# Recognition of an EFTu-like domain by a helical minibinder

The target was a translation elongation factor EFTu-like domain-containing protein.

Target sequence: MKEVEIGVVQDYFSRIGVAAIEITSGTLRVGDKVHFLGHTTDFTEEIKSMQIEHDEVDEAKAGDSVGIKVSDRVRANDKVFKVIEE

Starting minibinder, 92 residues: SEELRAVLEGLIEVEQEVFDLYMEHKKKREPISEELQEFMAALNAVRASLDDPEALARAYRRLMRARRKLGKRYRRLKRKTKRLLRRIRRYM

Predicted complex (target, then binder):
């Protein structure tokens, strides 16, 4: 299983379970798997929905900031990798 | 308890509004305003203090001040926060 870095966590909204993520390279789509990785963070999440502002979107590109529902806590500056199958 | 549950529900409502505003700033590529940053910090202090009456009292006052400093563009957030503050007061 291979991974490519696509973004970084900007913030985490713990009561609603949402990570705010800046996409720094590539493209992220609903259905992709992402790996959150930092000093205290190491888990994989399948993206079921993404939001830019109030809008649900299917795709996010470098330069976008998106909200993603997550099942575990993330921290600012955790790295975000897109999981790619060979 | 009923009072704690009401506080937790209010926290969710306010945090959803904060999240919406946060993402709006990001979409417009504008910095998060100083008053919204302080509001977020005050809200975090409340969440961290629910089990400590003295810390909660301090966080409550901080949140009241932060709410007052919010400008007119945050009218909906101010309204939701007023309700949250009442719930925290009853829980205290």

All structures and binding effects described here were computed predictions, and none was measured.

## The binder's first helix

The first variant, E15D, brought a large predicted loss against the starting design. Binder Glu15, in the first helix, had rested against target Phe13 and Arg15 while hydrogen bonding to the backbone of the target loop formed by Ser14, Arg15 and Ile16. With aspartate there, the binder could not be placed with confidence. Aspartate keeps the charge but is one methylene shorter, so its carboxylate probably fell short of the loop. The starting design remained the current lead.

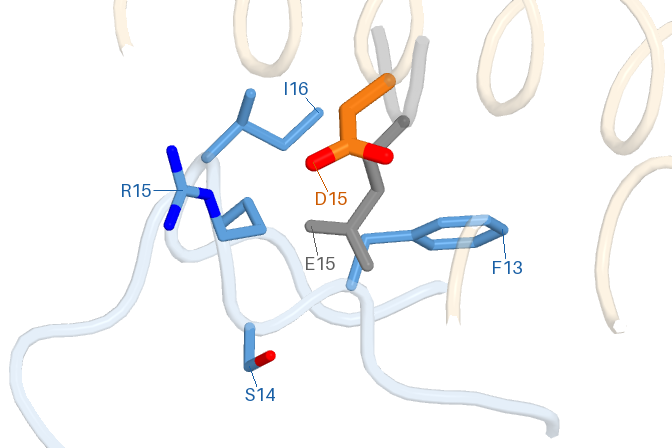
The E15D swap beside target Phe13, Ser14, Arg15 and Ile16, with the old side chain in gray, the new one in orange and target residues in blue. In every panel, a dashed line is a polar contact in that particular model; the text counts only contacts that most of the models share.

D20E, farther along the same helix, was predicted to be tolerated but offered no advantage and was not kept. Binder Asp20 had lain against target His54, and the glutamate did likewise. The difference in length that had mattered at binder position 15 seemed unimportant for this simpler contact.

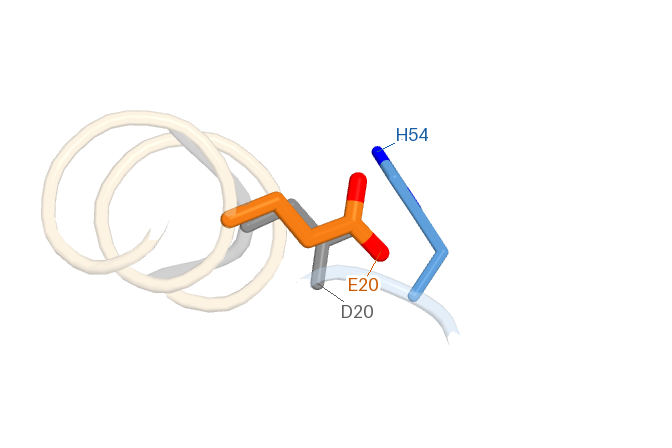
The D20E swap next to target His54.

With L8F, early in the first helix, the modelled interface neither improved nor deteriorated. Leucine and phenylalanine both only grazed target Arg15, suggesting that the position was too peripheral for extra bulk to help. The lead kept Leu8.

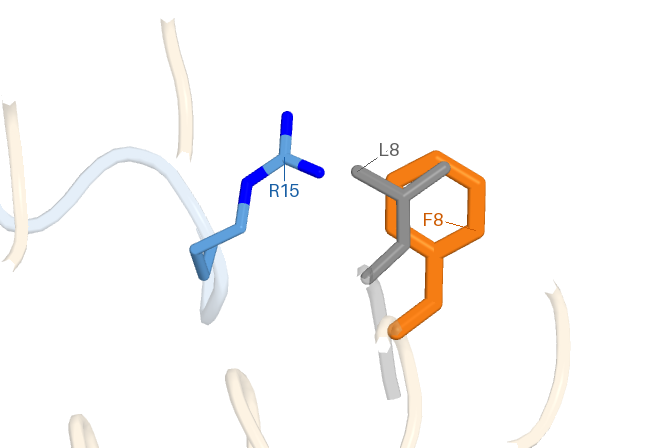
The L8F swap and target Arg15.

The Q16V variant was less likely to bind, by the model, and was set aside. Binder Gln16 had leaned on target Ile16, whereas the valine variant yielded no reliable arrangement of the complex. Although valine is hydrophobic, it is short and branches at the beta carbon, so it may have reached the isoleucine poorly or suited the helix less well.

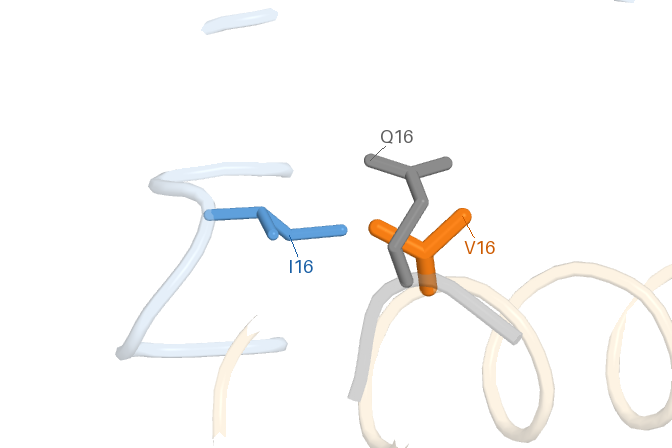
The Q16V swap beside target Ile16.

## Around the target's Arg15

R47F, in the binder's second helix, produced a large predicted gain. Binder Arg47 had hydrogen bonded to target Ser14 and lain against target Arg15, bringing like charges together. Phenylalanine gave up the hydrogen bond but kept the contact with Arg15, plausibly replacing repulsion with a neutral surface on which the arginine could rest.

The binder's first helix adjusted too. Its Ile12 met target Arg15, and its Glu15 formed a salt bridge with that arginine while exchanging a hydrogen bond to the backbone of target Ile16 for a packing contact. Binder Gln16 and Glu24 lost their contacts with target Ile16 and Glu53, respectively. The R47F variant became the current lead.

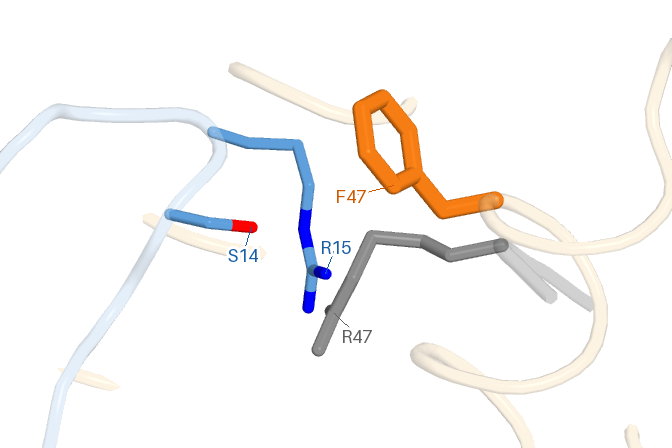
The R47F swap with target Ser14 and Arg15.

Adding L11E in the first helix greatly improved the modelled interface. Binder Leu11 had scarcely reached target Arg15, but glutamate settled against it and formed a salt bridge, the likeliest source of the gain. Binder Glu15 gave up its own bridge to that arginine and recovered its hydrogen bond to the backbone of target Ile16. Binder Gln16 and Glu24 regained their earlier contacts, while a hydrogen bond from binder Asn44 to target Arg15 disappeared. One reading is that giving the arginine a separate acidic partner freed Glu15 to hold the loop backbone. The design carrying L11E/R47F took over as the current lead.

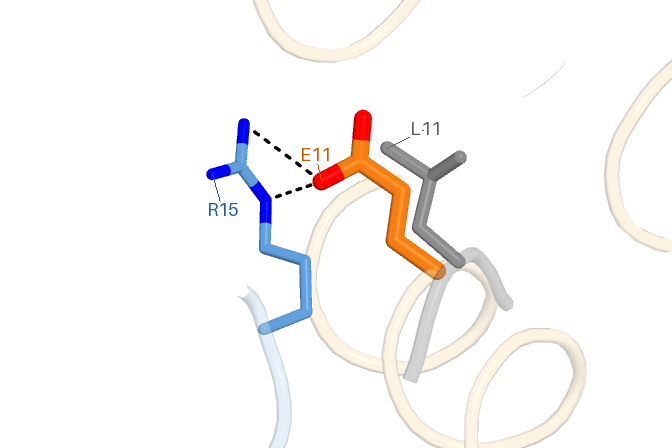
The L11E swap beside target Arg15.

## The target's strands and the adjoining loop

F19V scored far below the current lead and was dropped. From the first helix, binder Phe19 had covered a nonpolar patch made of target Phe13, Val18 and Gly67 on the strands and Ile16 on the loop. No dependable binding mode emerged with valine. Its small side chain presumably could not span the surface that the ring had buried.

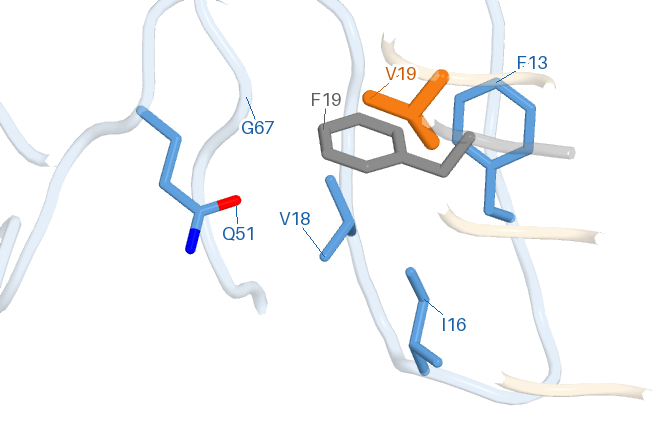
The F19V swap among target Phe13, Ile16, Val18, Gln51 and Gly67.

The I12A swap left predicted binding about where it was, and the lead stood. Binder Ile12 had touched target Arg15 from the first helix, whereas alanine only brushed that residue and target Ile16. The isoleucine's contact therefore appeared to contribute little.

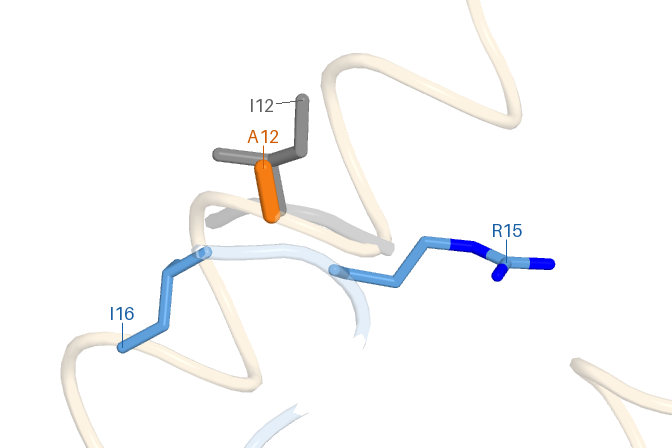
The I12A swap near target Arg15 and Ile16.

I12E, at the same position, scored level with the current lead and was not adopted. The glutamate lay against target Arg15 as isoleucine had, but formed no salt bridge. Comparison with binder Glu11 suggested that an acid near this arginine helped only where the geometry let the charges pair.

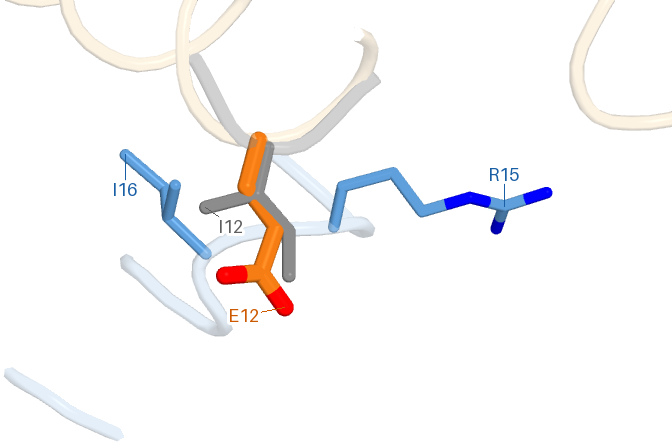
The I12E swap near target Arg15 and Ile16.

By the model, the Q16M variant was about as likely to bind as the lead, which kept its glutamine. Methionine preserved the contact with target Ile16. Unlike the valine tried earlier, it resembles glutamine in length and flexibility, so reach seemed to matter more here than the amide group.

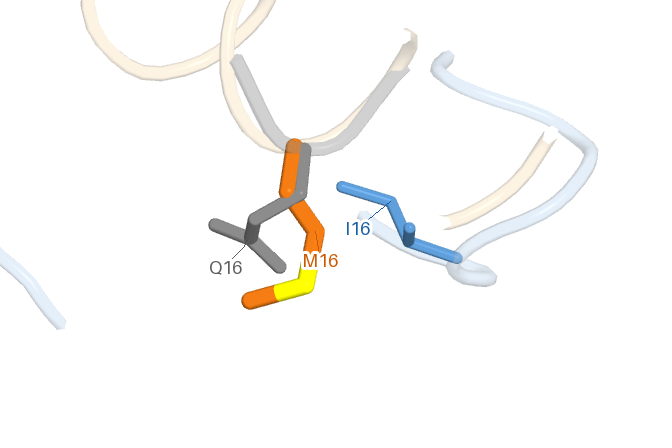
The Q16M swap beside target Ile16.

M23I was predicted to be severely damaging. Binder Met23, in the later part of the first helix, had rested on the target strand at Ser65 and Val66, and with isoleucine the placement of the binder became uncertain. Both side chains are nonpolar and similar in size, which pointed to shape as the cause. Slender, flexible methionine can probably lie along the strand in a way that beta-branched isoleucine cannot. Met23 stayed.

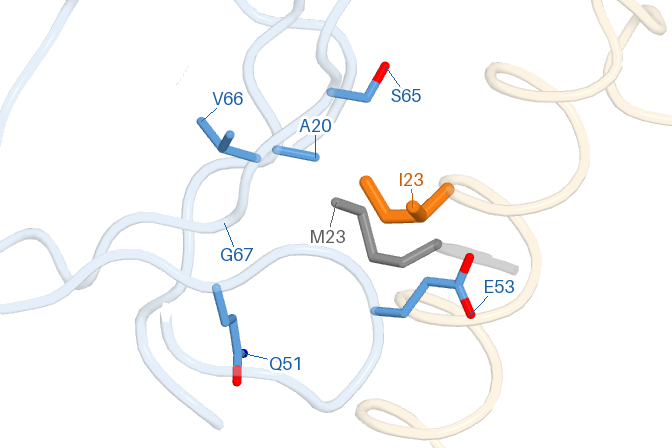
The M23I swap with target Ala20, Gln51, Glu53, Ser65, Val66 and Gly67.

## Binder positions 47, 11 and 50

F47M gave neither a predicted gain nor a loss, so the lead retained Phe47. Both side chains pressed against target Arg15, and in both designs the binder backbone at this position hydrogen bonded to it. An aromatic ring was thus apparently dispensable. The earlier benefit of replacing binder Arg47 more likely came from removing a positive charge while keeping a nonpolar contact.

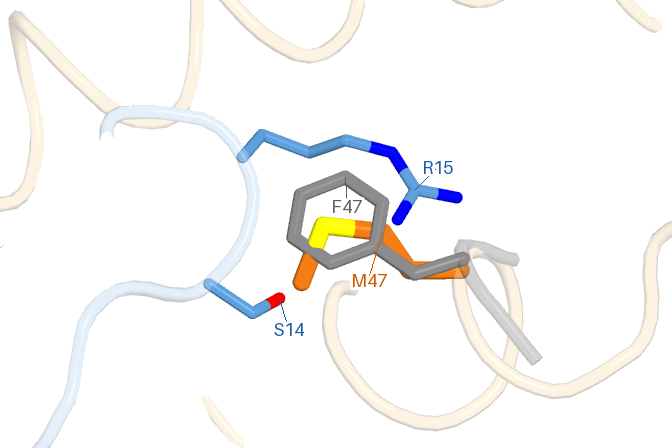
The F47M swap with target Ser14 and Arg15.

The modelled interface deteriorated with E11F, and the swap was discarded. Binder Glu11 had supplied both packing and a salt bridge to target Arg15, while phenylalanine made no lasting contact with the target. Together with the original leucine, this suggested that the position called for a complementary charge, which hydrophobic bulk could not replace.

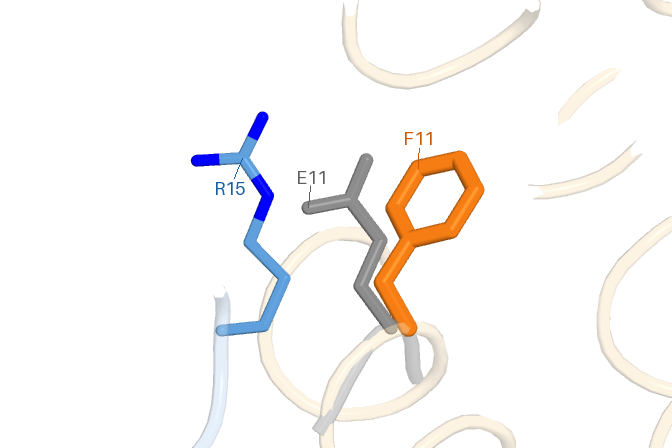
The E11F swap and target Arg15.

L50K, in a binder loop just past position 47, was predicted to be tolerated. Leucine had made only glancing contact with target Arg15, and lysine found no consistent partner on the target. The added positive charge probably stayed too far from the arginine to matter. The lead was unchanged.

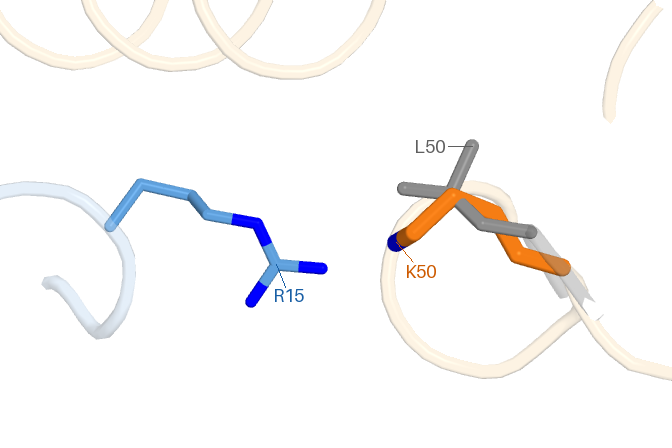
The L50K swap and target Arg15.

## The target surface from Gln10 to Ala20

The F19A variant was far less likely to bind than the current lead, by the model. Alanine removed the binder ring that had covered target Phe13, Ile16, Val18 and Gly67, and the complex could no longer be modelled convincingly. Because alanine suits helices well, lost packing was a more plausible cause than a weakened helix. The lead kept Phe19.

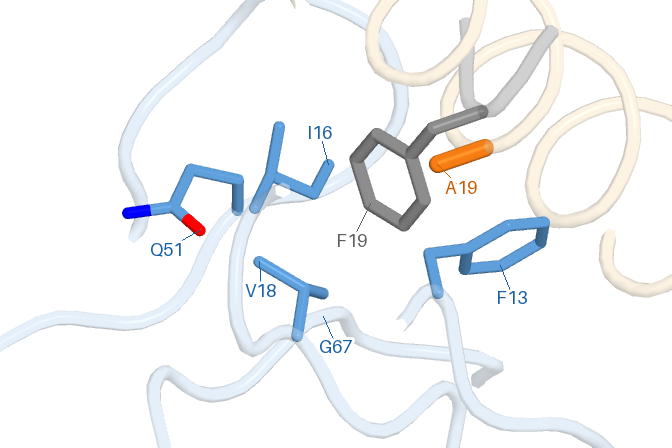
The F19A swap among target Phe13, Ile16, Val18, Gln51 and Gly67.

F47W scored below the lead and was not carried forward. Tryptophan still lay against target Arg15, but the hydrogen bond from the binder backbone to that residue was gone. The arginine gained a salt bridge with binder Glu15 and a hydrogen bond with binder Asn44, the same contacts that had vanished with L11E. The bulkier ring may have nudged it out of the arrangement that phenylalanine and methionine allowed, and the new polar contacts evidently did not compensate.

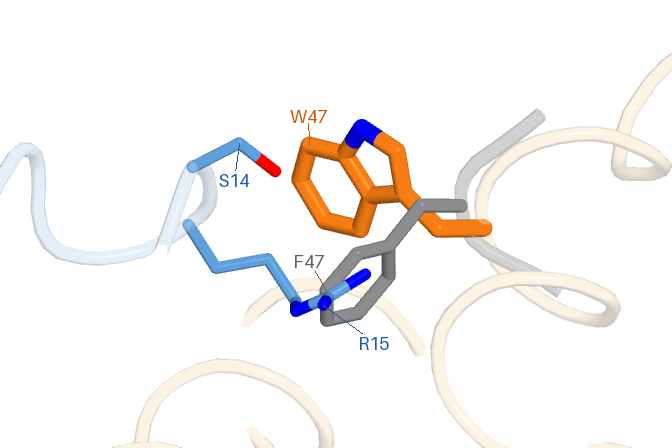
The F47W swap with target Ser14 and Arg15.

Q16R made no appreciable difference to predicted binding, and Gln16 remained in the lead. Arginine maintained the contact with target Ile16, presumably through the aliphatic part of its side chain. Polar, nonpolar and charged residues had now all served at this binder position, each of them longer than valine and unbranched at the beta carbon.

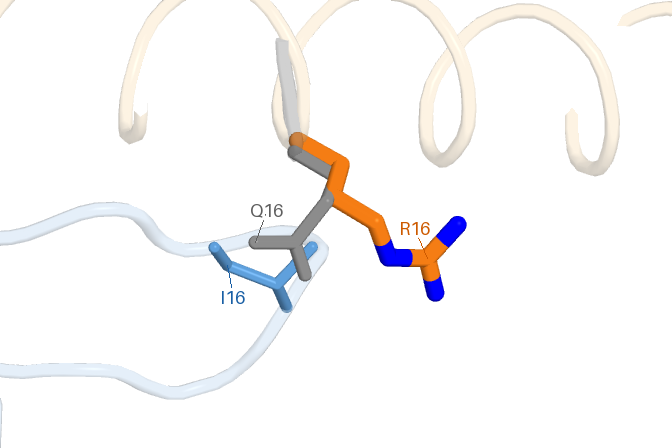
The Q16R swap beside target Ile16.

Y22F, in the first helix, scored on a par with the current lead. Binder Tyr22 had sat against target Asp11, Phe13 and Ala20. Phenylalanine held those contacts and also reached target Gln10, while binder Glu24 parted from target Glu53. The ring seemed to do the work, with little owed to the hydroxyl. The swap was not kept.

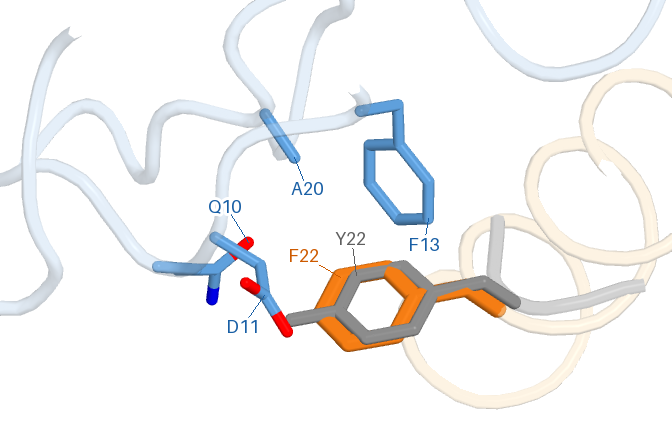
The Y22F swap with target Gln10, Asp11, Phe13 and Ala20.

A large predicted loss followed F19I, leaving the lead as it was. Where binder Phe19 had spanned target Phe13, Ile16, Val18 and Gly67, the isoleucine variant gave no trustworthy bound structure. Taken with valine and alanine, this implied that hydrophobicity alone was insufficient and that the patch favored a broad, flat side chain.

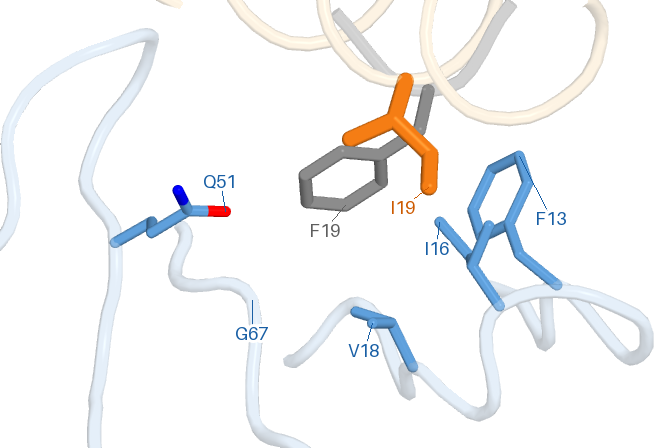
The F19I variant laid onto the earlier design's pose, with target Phe13, Ile16, Val18, Gln51 and Gly67.

## The whole interface

The best design overall carried L11E/R47F. It scored far above the starting design, and its interface was predicted with confidence.

Final sequence: SEELRAVLEGEIEVEQEVFDLYMEHKKKREPISEELQEFMAALNAVFASLDDPEALARAYRRLMRARRKLGKRYRRLKRKTKRLLRRIRRYM

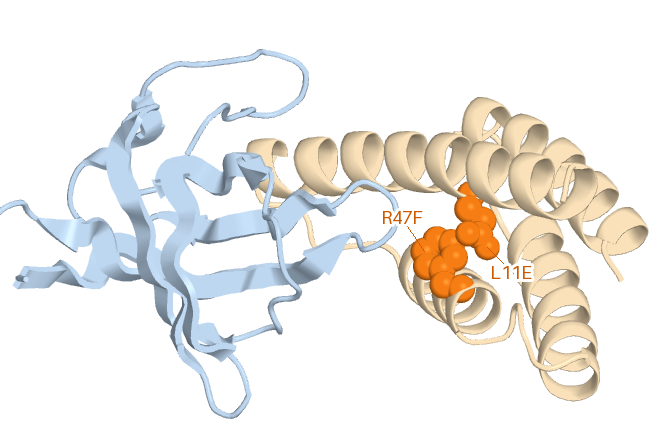
The whole final complex, with the target in pale blue, the binder in pale orange and the side chains changed by L11E/R47F as orange spheres.

The predictions favored a binder whose first helix fitted closely against the target's strands and the neighboring loop. Three binder residues appeared to carry that fit: Glu15, long enough to hydrogen bond to the loop backbone; Phe19, whose ring covered the nonpolar patch around target Phe13 and Val18; and Met23, lying flexibly on target Ser65 and Val66. The predicted gains both arose around target Arg15, which was best served by a glutamate at binder position 11 and a neutral, moderately large side chain, phenylalanine or methionine, at position 47.

Elsewhere on the binder, the predictions accepted a long, flexible side chain at position 16 and either tyrosine or phenylalanine at 22, and they were indifferent to the swaps tried at 8, 12, 20 and 50. They argued against a shorter acid at 15, smaller aliphatic residues at 19, beta-branched residues at 16 or 23, a hydrophobic residue in place of the acid at 11, and arginine or bulky tryptophan at 47.